The target was a VOC domain-containing protein from Pseudocercospora.

Target sequence: MAHPTSITGIHHLKLPVADIETTKAFYCDILGFDHITQFDHIDRNDSLFAIILEKKLPSGSPLLVELRLNLEQAKRQHHWDPIVWSVPLKKDLDQWIEWFEGHGVQCSRVLIGVRGWVLSALDPDEKFVRIYCEESHEWTKDTDQDDFWLGT

Starting minibinder sequence: SRRRRRFLRLLVRALRSLQRMRRAASSSSSSSDAEDRAEALEIFERYVMRLAKRYLERNGVDADGSTEEVLRRARRLLSSSSGFSFSFV

Computed backbone of the complex, before any changes:
Amino acid sequence: MAHPTSITGIHHLKLPVADIETTKAFYCDILGFDHITQFDHIDRNDSLFAIILEKKLPSGSPLLVELRLNLEQAKRQHHWDPIVWSVPLKKDLDQWIEWFEGHGVQCSRVLIGVRGWVLSALDPDEKFVRIYCEESHEWTKDTDQDDFWLGT
Amino acid sequence: SRRRRRFLRLLVRALRSLQRMRRAASSSSSSSDAEDRAEALEIFERYVMRLAKRYLERNGVDADGSTEEVLRRARRLLSSSSGFSFSFV
């Protein structure tokens, strides 16, 4: 029996955080997301435990990210890069590095991956924000082995 | 400028969140996730420290020192700005 075929895509991404307000400010003010307050997640004690952020992609499709209070999972994703964001050009990475540095965000230089270029930055939980450009180079084993790249 | 206001908003929110997290940690009883909470607070303090140091450097203020010295200087500098009002407990 073949598997069901009804999956149509990613409905939303989900990130654990230690503090919603701080990571909301990071995603909205630095990464350009918008908070959709209509979808705030409130528990039965009227406590906010998650929010939904939206970024409109050039394709017109919305990208949704849930920020969810979860101390244990935020700790477990320390120095992990669960999402790799995309930009069109290698020079866009230079612009992002300048932007991050201008806002006190710790980030790498442009790093050489196996077929392209990437950067890594730290969010408020020290989870990696990894950005990869669509430009590519020929496959190589000669990648950067910077501690920042390796997550250490 | 818009860049400056954006950064200040980020810093102020981070400082307020740190204050809130510290108060919650100081009032907590024993818990199975106490280690996780303490570690999360330590990580968050590093984030706030990076923002505070950047703020001090941009304004020609000494950014070297202990966590509490740096945070105290950042809060003092923010309080001297006509555009900001906040309290720390």

All structures and effects on binding described here were predicted by computation, and none was measured.

## Trial 1: position 46

With p.Arg46Thr in place, the binder was predicted to fall far behind the starting design, which remained the current lead. In the binder's second helix, Arg46 had formed a salt bridge with target Glu126. The variant could not be placed reliably on the target, plausibly because short, neutral threonine could not sustain that pairing.

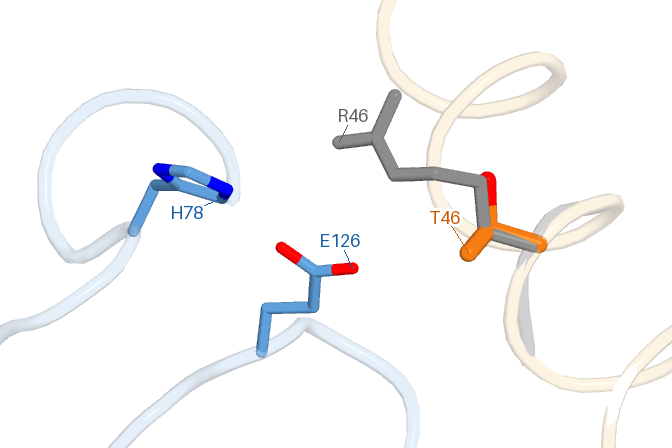
The p.Arg46Thr replacement, with the old side chain in gray, the new one in orange, and target His78 and Glu126 in blue. Here and below, any dashes link polar atoms that lie close in one sampled model; only those that persist from model to model count as bonds in the text.

## Trial 2: position 9

For the p.Arg9Asn variant, predicted binding was essentially unchanged, and the current lead stood. On the binder's first helix, the salt bridge from Arg9 to target Asp29 became a hydrogen bond, suggesting that a positive charge was dispensable here.

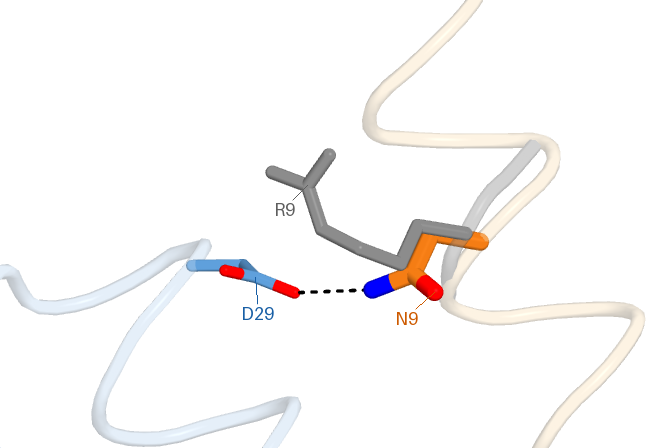
The p.Arg9Asn replacement beside target Asp29.

## Trial 3: positions 7 and 9

When p.Phe7Tyr and p.Arg9Tyr were assessed together, the modelled binder performed like the current lead, and neither was kept. Binder Tyr7 lay against target His103 as phenylalanine had, while Tyr9 traded the salt bridge for a glancing contact with target Asp29. Elsewhere, binder Tyr47 gained contact with target Asp123, and binder Arg3 and Arg6 lost theirs with His103.

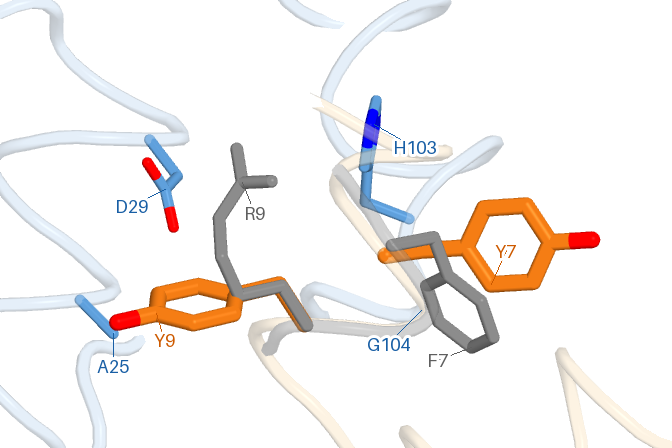
The p.Phe7Tyr and p.Arg9Tyr replacements with target Ala25, Asp29, His103 and Gly104.

## Trial 4: position 36

In comparison to the current lead, the binder carrying p.Asp36Leu showed a gain in predicted affinity and took its place. Asp36, in the binder's second helix, had formed a salt bridge with target Lys75 but also sat close to the negative target Glu72. Leucine rested against target Leu71 and Glu72. Relief of the repulsion, together with nonpolar packing, probably outweighed the lost bridge.

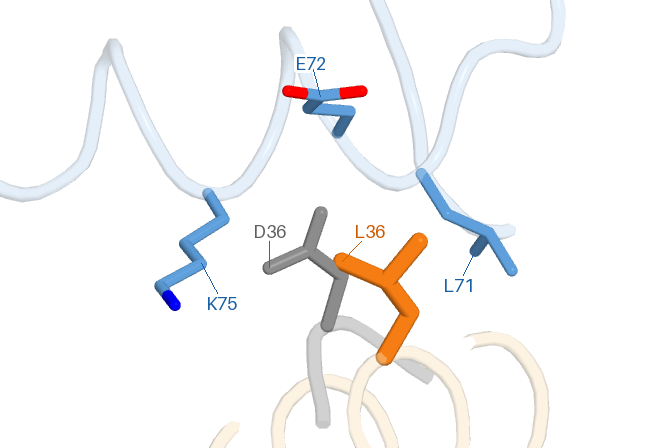
The p.Asp36Leu replacement with target Leu71, Glu72 and Lys75.

## Trial 5: positions 6 and 50

The variant with p.Arg6Asp and p.Arg50Lys looked like a far worse binder in the prediction and was set aside. Binder Arg6 had contacted target Asp29 and Trp99 and hydrogen-bonded to the Asp29 backbone, whereas aspartate only grazed target Trp99 and His103. Binder Lys50 preserved arginine's interactions with target Gln106 and Glu126. Suspicion therefore fell on the new negative charge near Asp29, although neither replacement was tested alone.

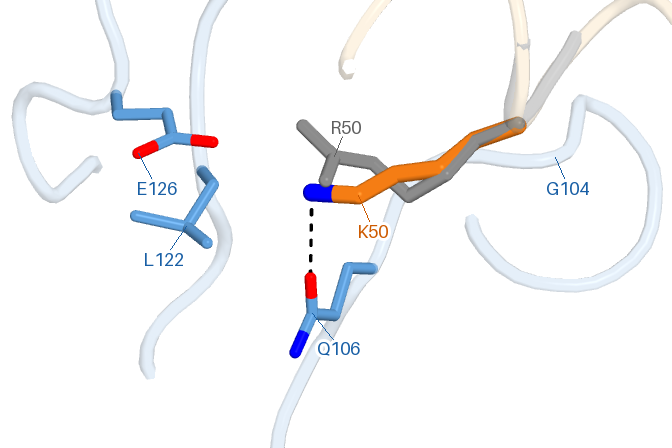
The p.Arg50Lys replacement with target Gly104, Gln106, Leu122 and Glu126.

## Trial 6: position 50

Applied to the current lead, p.Arg50Asn favored predicted binding and was carried forward. Asparagine kept the hydrogen bond and packing with target Gln106 but gave up the salt bridge to target Glu126, while binder Tyr47 gained contact with target Phe26. A compact amide apparently sufficed beside Gln106, and it may have let the neighboring helical turn settle more closely.

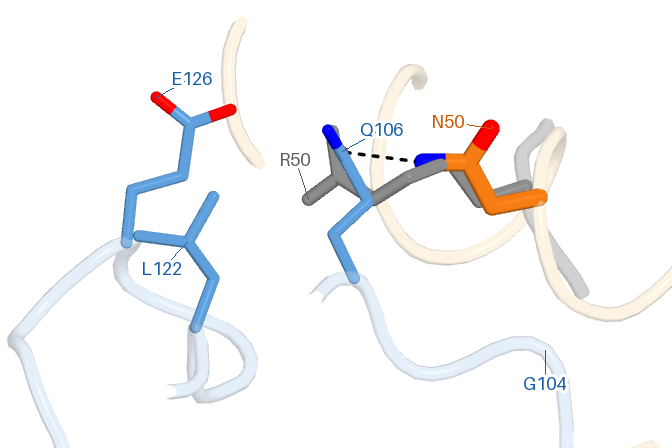
The p.Arg50Asn replacement with target Gly104, Gln106, Leu122 and Glu126.

## Trial 7: positions 10 and 39

With p.Leu10Tyr and p.Glu39Asp in place, the binder was predicted to underperform the current lead, and both were dropped. Binder Tyr10 added target Phe26 to leucine's contacts with Ala25 and Ile30, and binder Asp39 retained the salt bridge to target Lys75. However, binder Tyr47 lost target Thr22 and Phe26, and binder Leu36 lost Lys75. Either the bulkier ring or the shorter acid could have shifted the second helix.

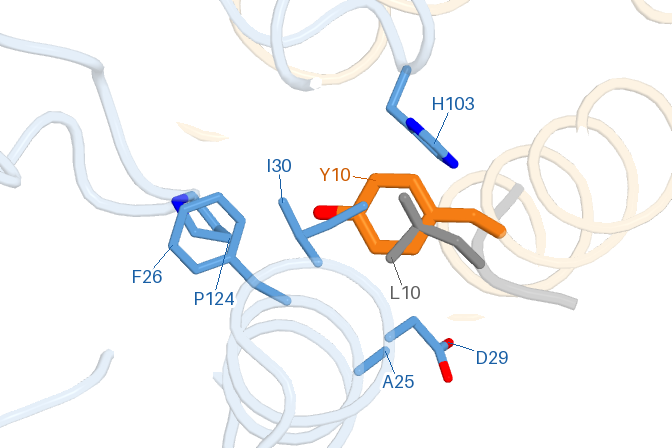
The p.Leu10Tyr replacement with target Ala25, Phe26, Asp29, Ile30, His103 and Pro124.

## Trial 8: position 46

For the p.Arg46Leu variant, the modelled interface bound far worse, so the current lead stood. Leucine could not reproduce arginine's salt bridge to target Glu126, and no dependable bound arrangement emerged. Since a small polar residue and a larger nonpolar one had now fared alike, the position seemed to need arginine's charge and reach.

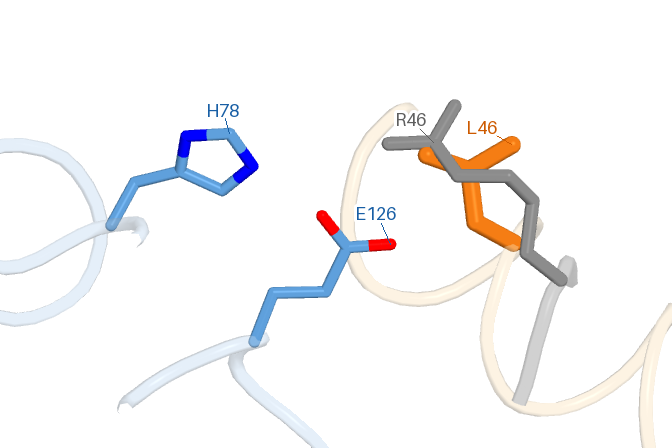
The p.Arg46Leu replacement beside target His78 and Glu126.

## Trial 9: positions 6 and 46

Assessed as a pair, p.Arg6Leu and p.Arg46Leu fell far below the current lead in predicted binding and were discarded. The binder's arginines had contacted target Asp29 and Glu126, respectively, but the variant's position on the target was uncertain. Because p.Arg46Leu alone had done the same, the trial said little about position 6.

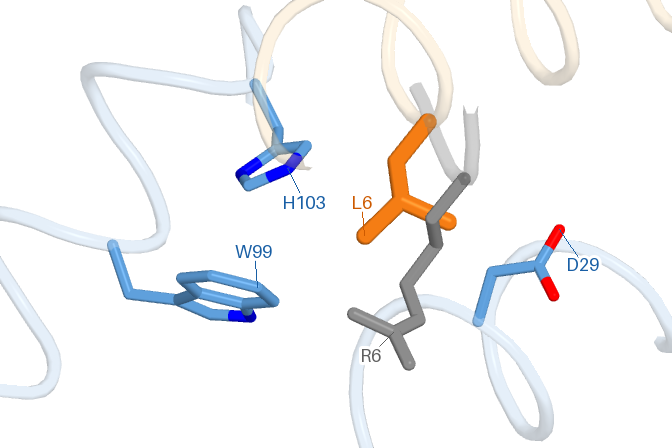
The p.Arg6Leu replacement with target Asp29, Trp99 and His103.

## Trial 10: positions 3 and 44

Compared with the current lead, the binder carrying p.Arg3Ala and p.Phe44Leu showed a gain in computed affinity, and both were kept. Binder Arg3 had leaned on target Trp99, whereas alanine made no lasting contact. Binder Leu44 kept phenylalanine's contact with target Thr22 but not Pro124, and binder Arg13 came near the similarly charged target Lys24. These contacts did not explain the gain, and neither replacement could be credited alone.

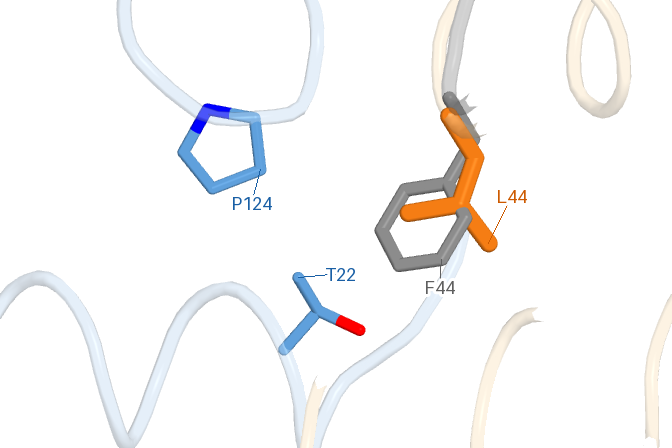
The p.Phe44Leu replacement beside target Thr22 and Pro124.

## Trial 11: positions 13 and 44

The variant with p.Arg13Ser and p.Leu44Phe looked like a worse binder than the current lead when modelled, and was not kept. Binder Ser13 removed the positive charge near target Lys24 but only brushed target Glu21 and Ala25, where arginine had rested against Ala25. Binder Phe44 regained target Pro124. The loss could have reflected serine's weak preference for helices or a poorer fit of the restored ring.

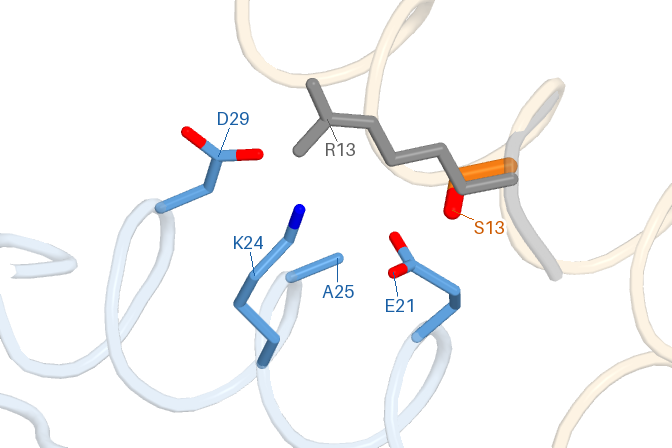
The p.Arg13Ser replacement with target Glu21, Lys24, Ala25 and Asp29.

## Trial 12: positions 39 and 43

Applied to the current lead, p.Glu39Lys with p.Ile43Leu was neutral for predicted binding, and neither was adopted. Reversing the charge at binder position 39 removed the salt bridge to target Lys75, while binder Leu43 kept isoleucine's contacts with target His78, Asp125 and Glu126. Binder Arg13 also left the vicinity of target Lys24. The bridge either mattered little or its loss was offset.

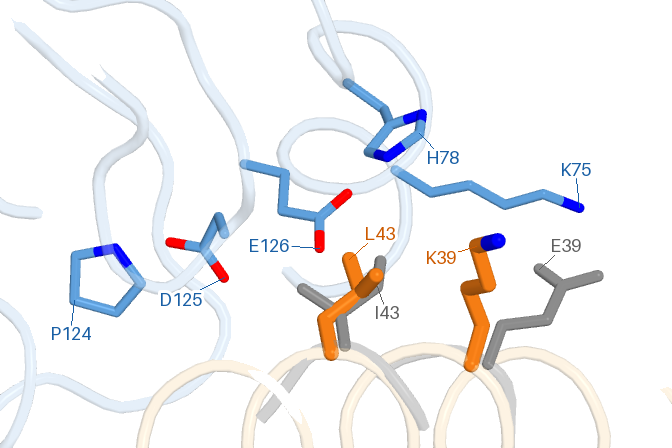
The p.Ile43Leu and p.Glu39Lys replacements with target Lys75, His78, Pro124, Asp125 and Glu126.

## Trial 13: position 6

With p.Arg6Lys in place, the binder was predicted to match the current lead, which was retained. Lysine made only marginal contact with target Asp29, against which arginine had rested. Keeping a positive charge near that acid may have mattered more than close packing.

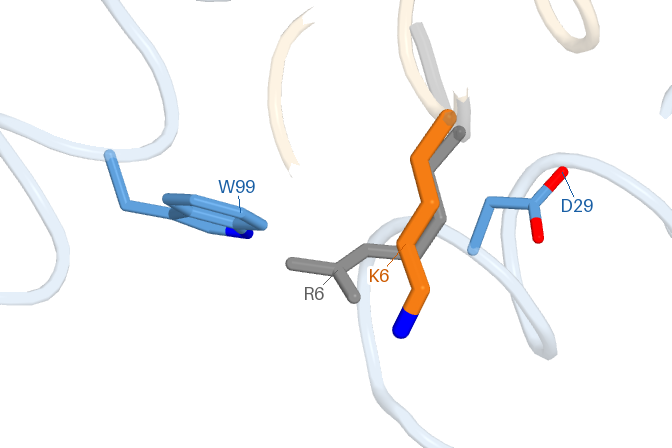
The p.Arg6Lys replacement beside target Asp29 and Trp99.

## Trial 14: position 43

For the p.Ile43Phe variant, the computed interface bound about as well as before, and the current lead stood. Like isoleucine, the ring lay against target His78, Asp125 and Glu126, suggesting room for several hydrophobic shapes. Elsewhere, binder Met21 gained contact with target Asp19, binder Arg9 lost its bridge to target Asp29, and binder Arg13 drew away from target Lys24 and Ala25.

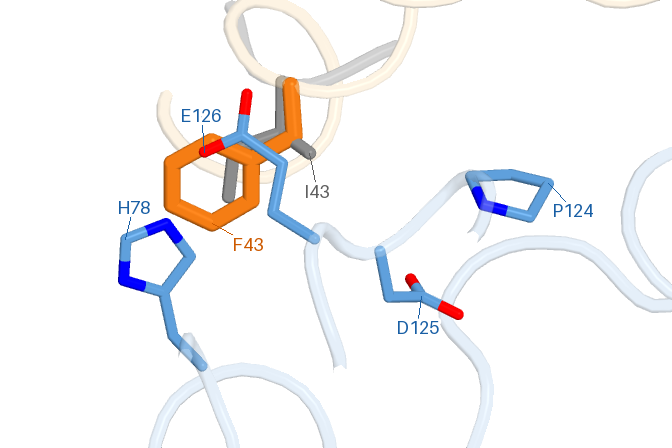
The p.Ile43Phe replacement with target His78, Pro124, Asp125 and Glu126.

## Trial 15: positions 13 and 48

When p.Arg13Ala and p.Val48Ser were assessed, the binder outperformed the current lead in the prediction and succeeded it. Binder Ala13 lightly touched target Glu21, Thr22 and Ala25 and placed no charge near Lys24, while binder Arg9 gained packing against target Asp29. Alanine plausibly relieved repulsion while supporting the helix better than serine. Neither residue at binder position 48 made steady target contact, but an indirect contribution could not be excluded.

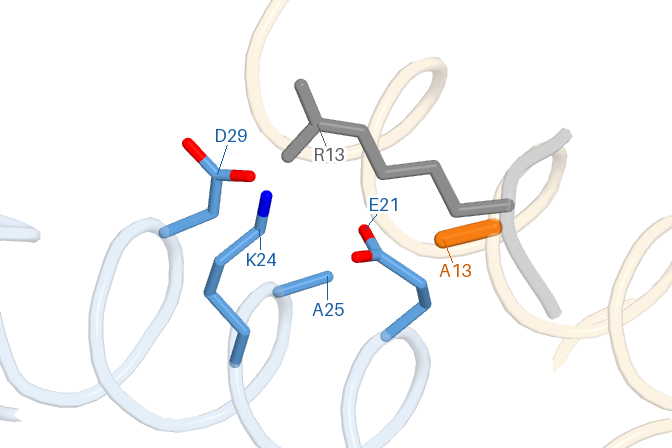
The p.Arg13Ala replacement with target Glu21, Lys24, Ala25 and Asp29.

## Trial 16: positions 3 and 7

The variant with p.Ala3Arg and p.Phe7Leu looked neither better nor worse in predicted binding, and was not adopted. Binder Arg3 lay against target Trp99 and His103, where alanine had only skimmed His103, and binder Leu7 preserved phenylalanine's contact with that histidine. Binder Arg6 also gained contacts, and binder Leu10 exchanged target Phe26 for Asp29. The added contacts brought no net benefit.

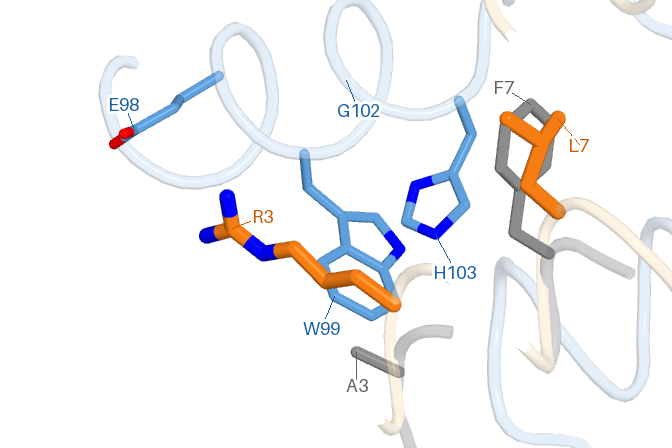
The p.Ala3Arg and p.Phe7Leu replacements with target Glu98, Trp99, Gly102 and His103.

## Trial 17: position 37

Applied to the current lead, p.Arg37Tyr strongly disfavored predicted binding and was rejected. Binder Arg37 had scarcely reached target Leu71, yet the tyrosine variant had no well-defined placement on the target. So slight a contact did not explain so large a loss.

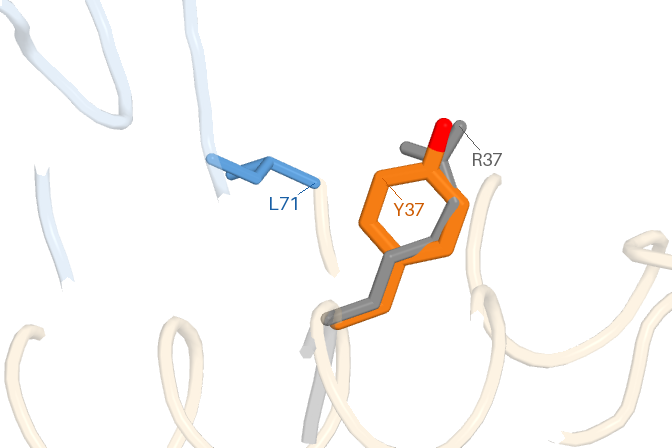
The p.Arg37Tyr variant laid onto the earlier design's pose, beside target Leu71.

## The final design

The best design came from trial 15 and carried p.Arg3Ala, p.Arg13Ala, p.Asp36Leu, p.Phe44Leu, p.Val48Ser and p.Arg50Asn. It was predicted to bind far better than the start, with a confidently modelled interface.

Final sequence: SRARRRFLRLLVAALRSLQRMRRAASSSSSSSDAELRAEALEILERYSMNLAKRYLERNGVDADGSTEEVLRRARRLLSSSSGFSFSFV

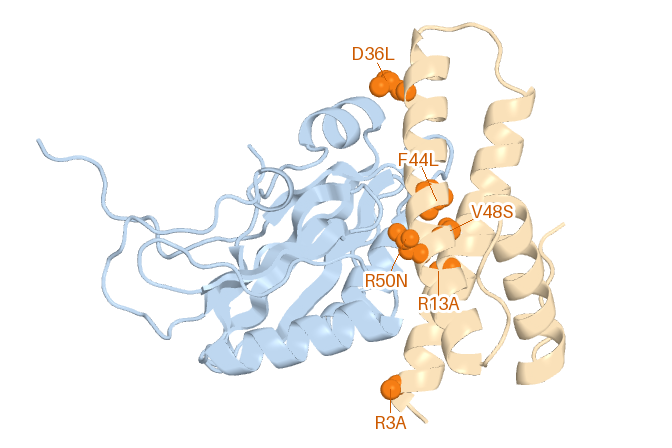
The final complex, with the target in pale blue, the binder in pale orange and side chains that differ from the start as orange spheres.

On the binder's first helix, the predictions favored a positive residue at position 6 near target Asp29, while position 9 was more permissive. Binder Leu10 covered target Ala25, Phe26 and Ile30, and an aromatic residue or leucine at position 7 met target His103. Small, neutral alanine suited position 13 near target Lys24, though it was tested only in a pair. Binder Ser17 and Arg20 made polar contacts with target Asp19 but were never varied.

On the second helix, the predictions most clearly favored Arg46 opposite target Glu126, leucine at 36 against target Leu71 and Glu72, and asparagine at 50 beside target Gln106. Position 43 accepted several hydrophobic side chains, and the best design had leucine at 44 against target Thr22. Among the untested binder residues, Tyr47 spanned target Thr22, Phe26, Asp123 and Pro124, while Arg54 and Arg58 hydrogen-bonded to the target backbone at Glu101 and Gly102.

The predictions argued against neutral replacements at binder position 46, aspartate at 36 and tyrosine at 37. Paired trials also cast doubt on aspartate at 6 or 39, tyrosine at 10, serine at 13 and phenylalanine at 44. Salt bridges had to be judged individually, since some were given up without predicted cost, whereas every removal of Arg46 was costly.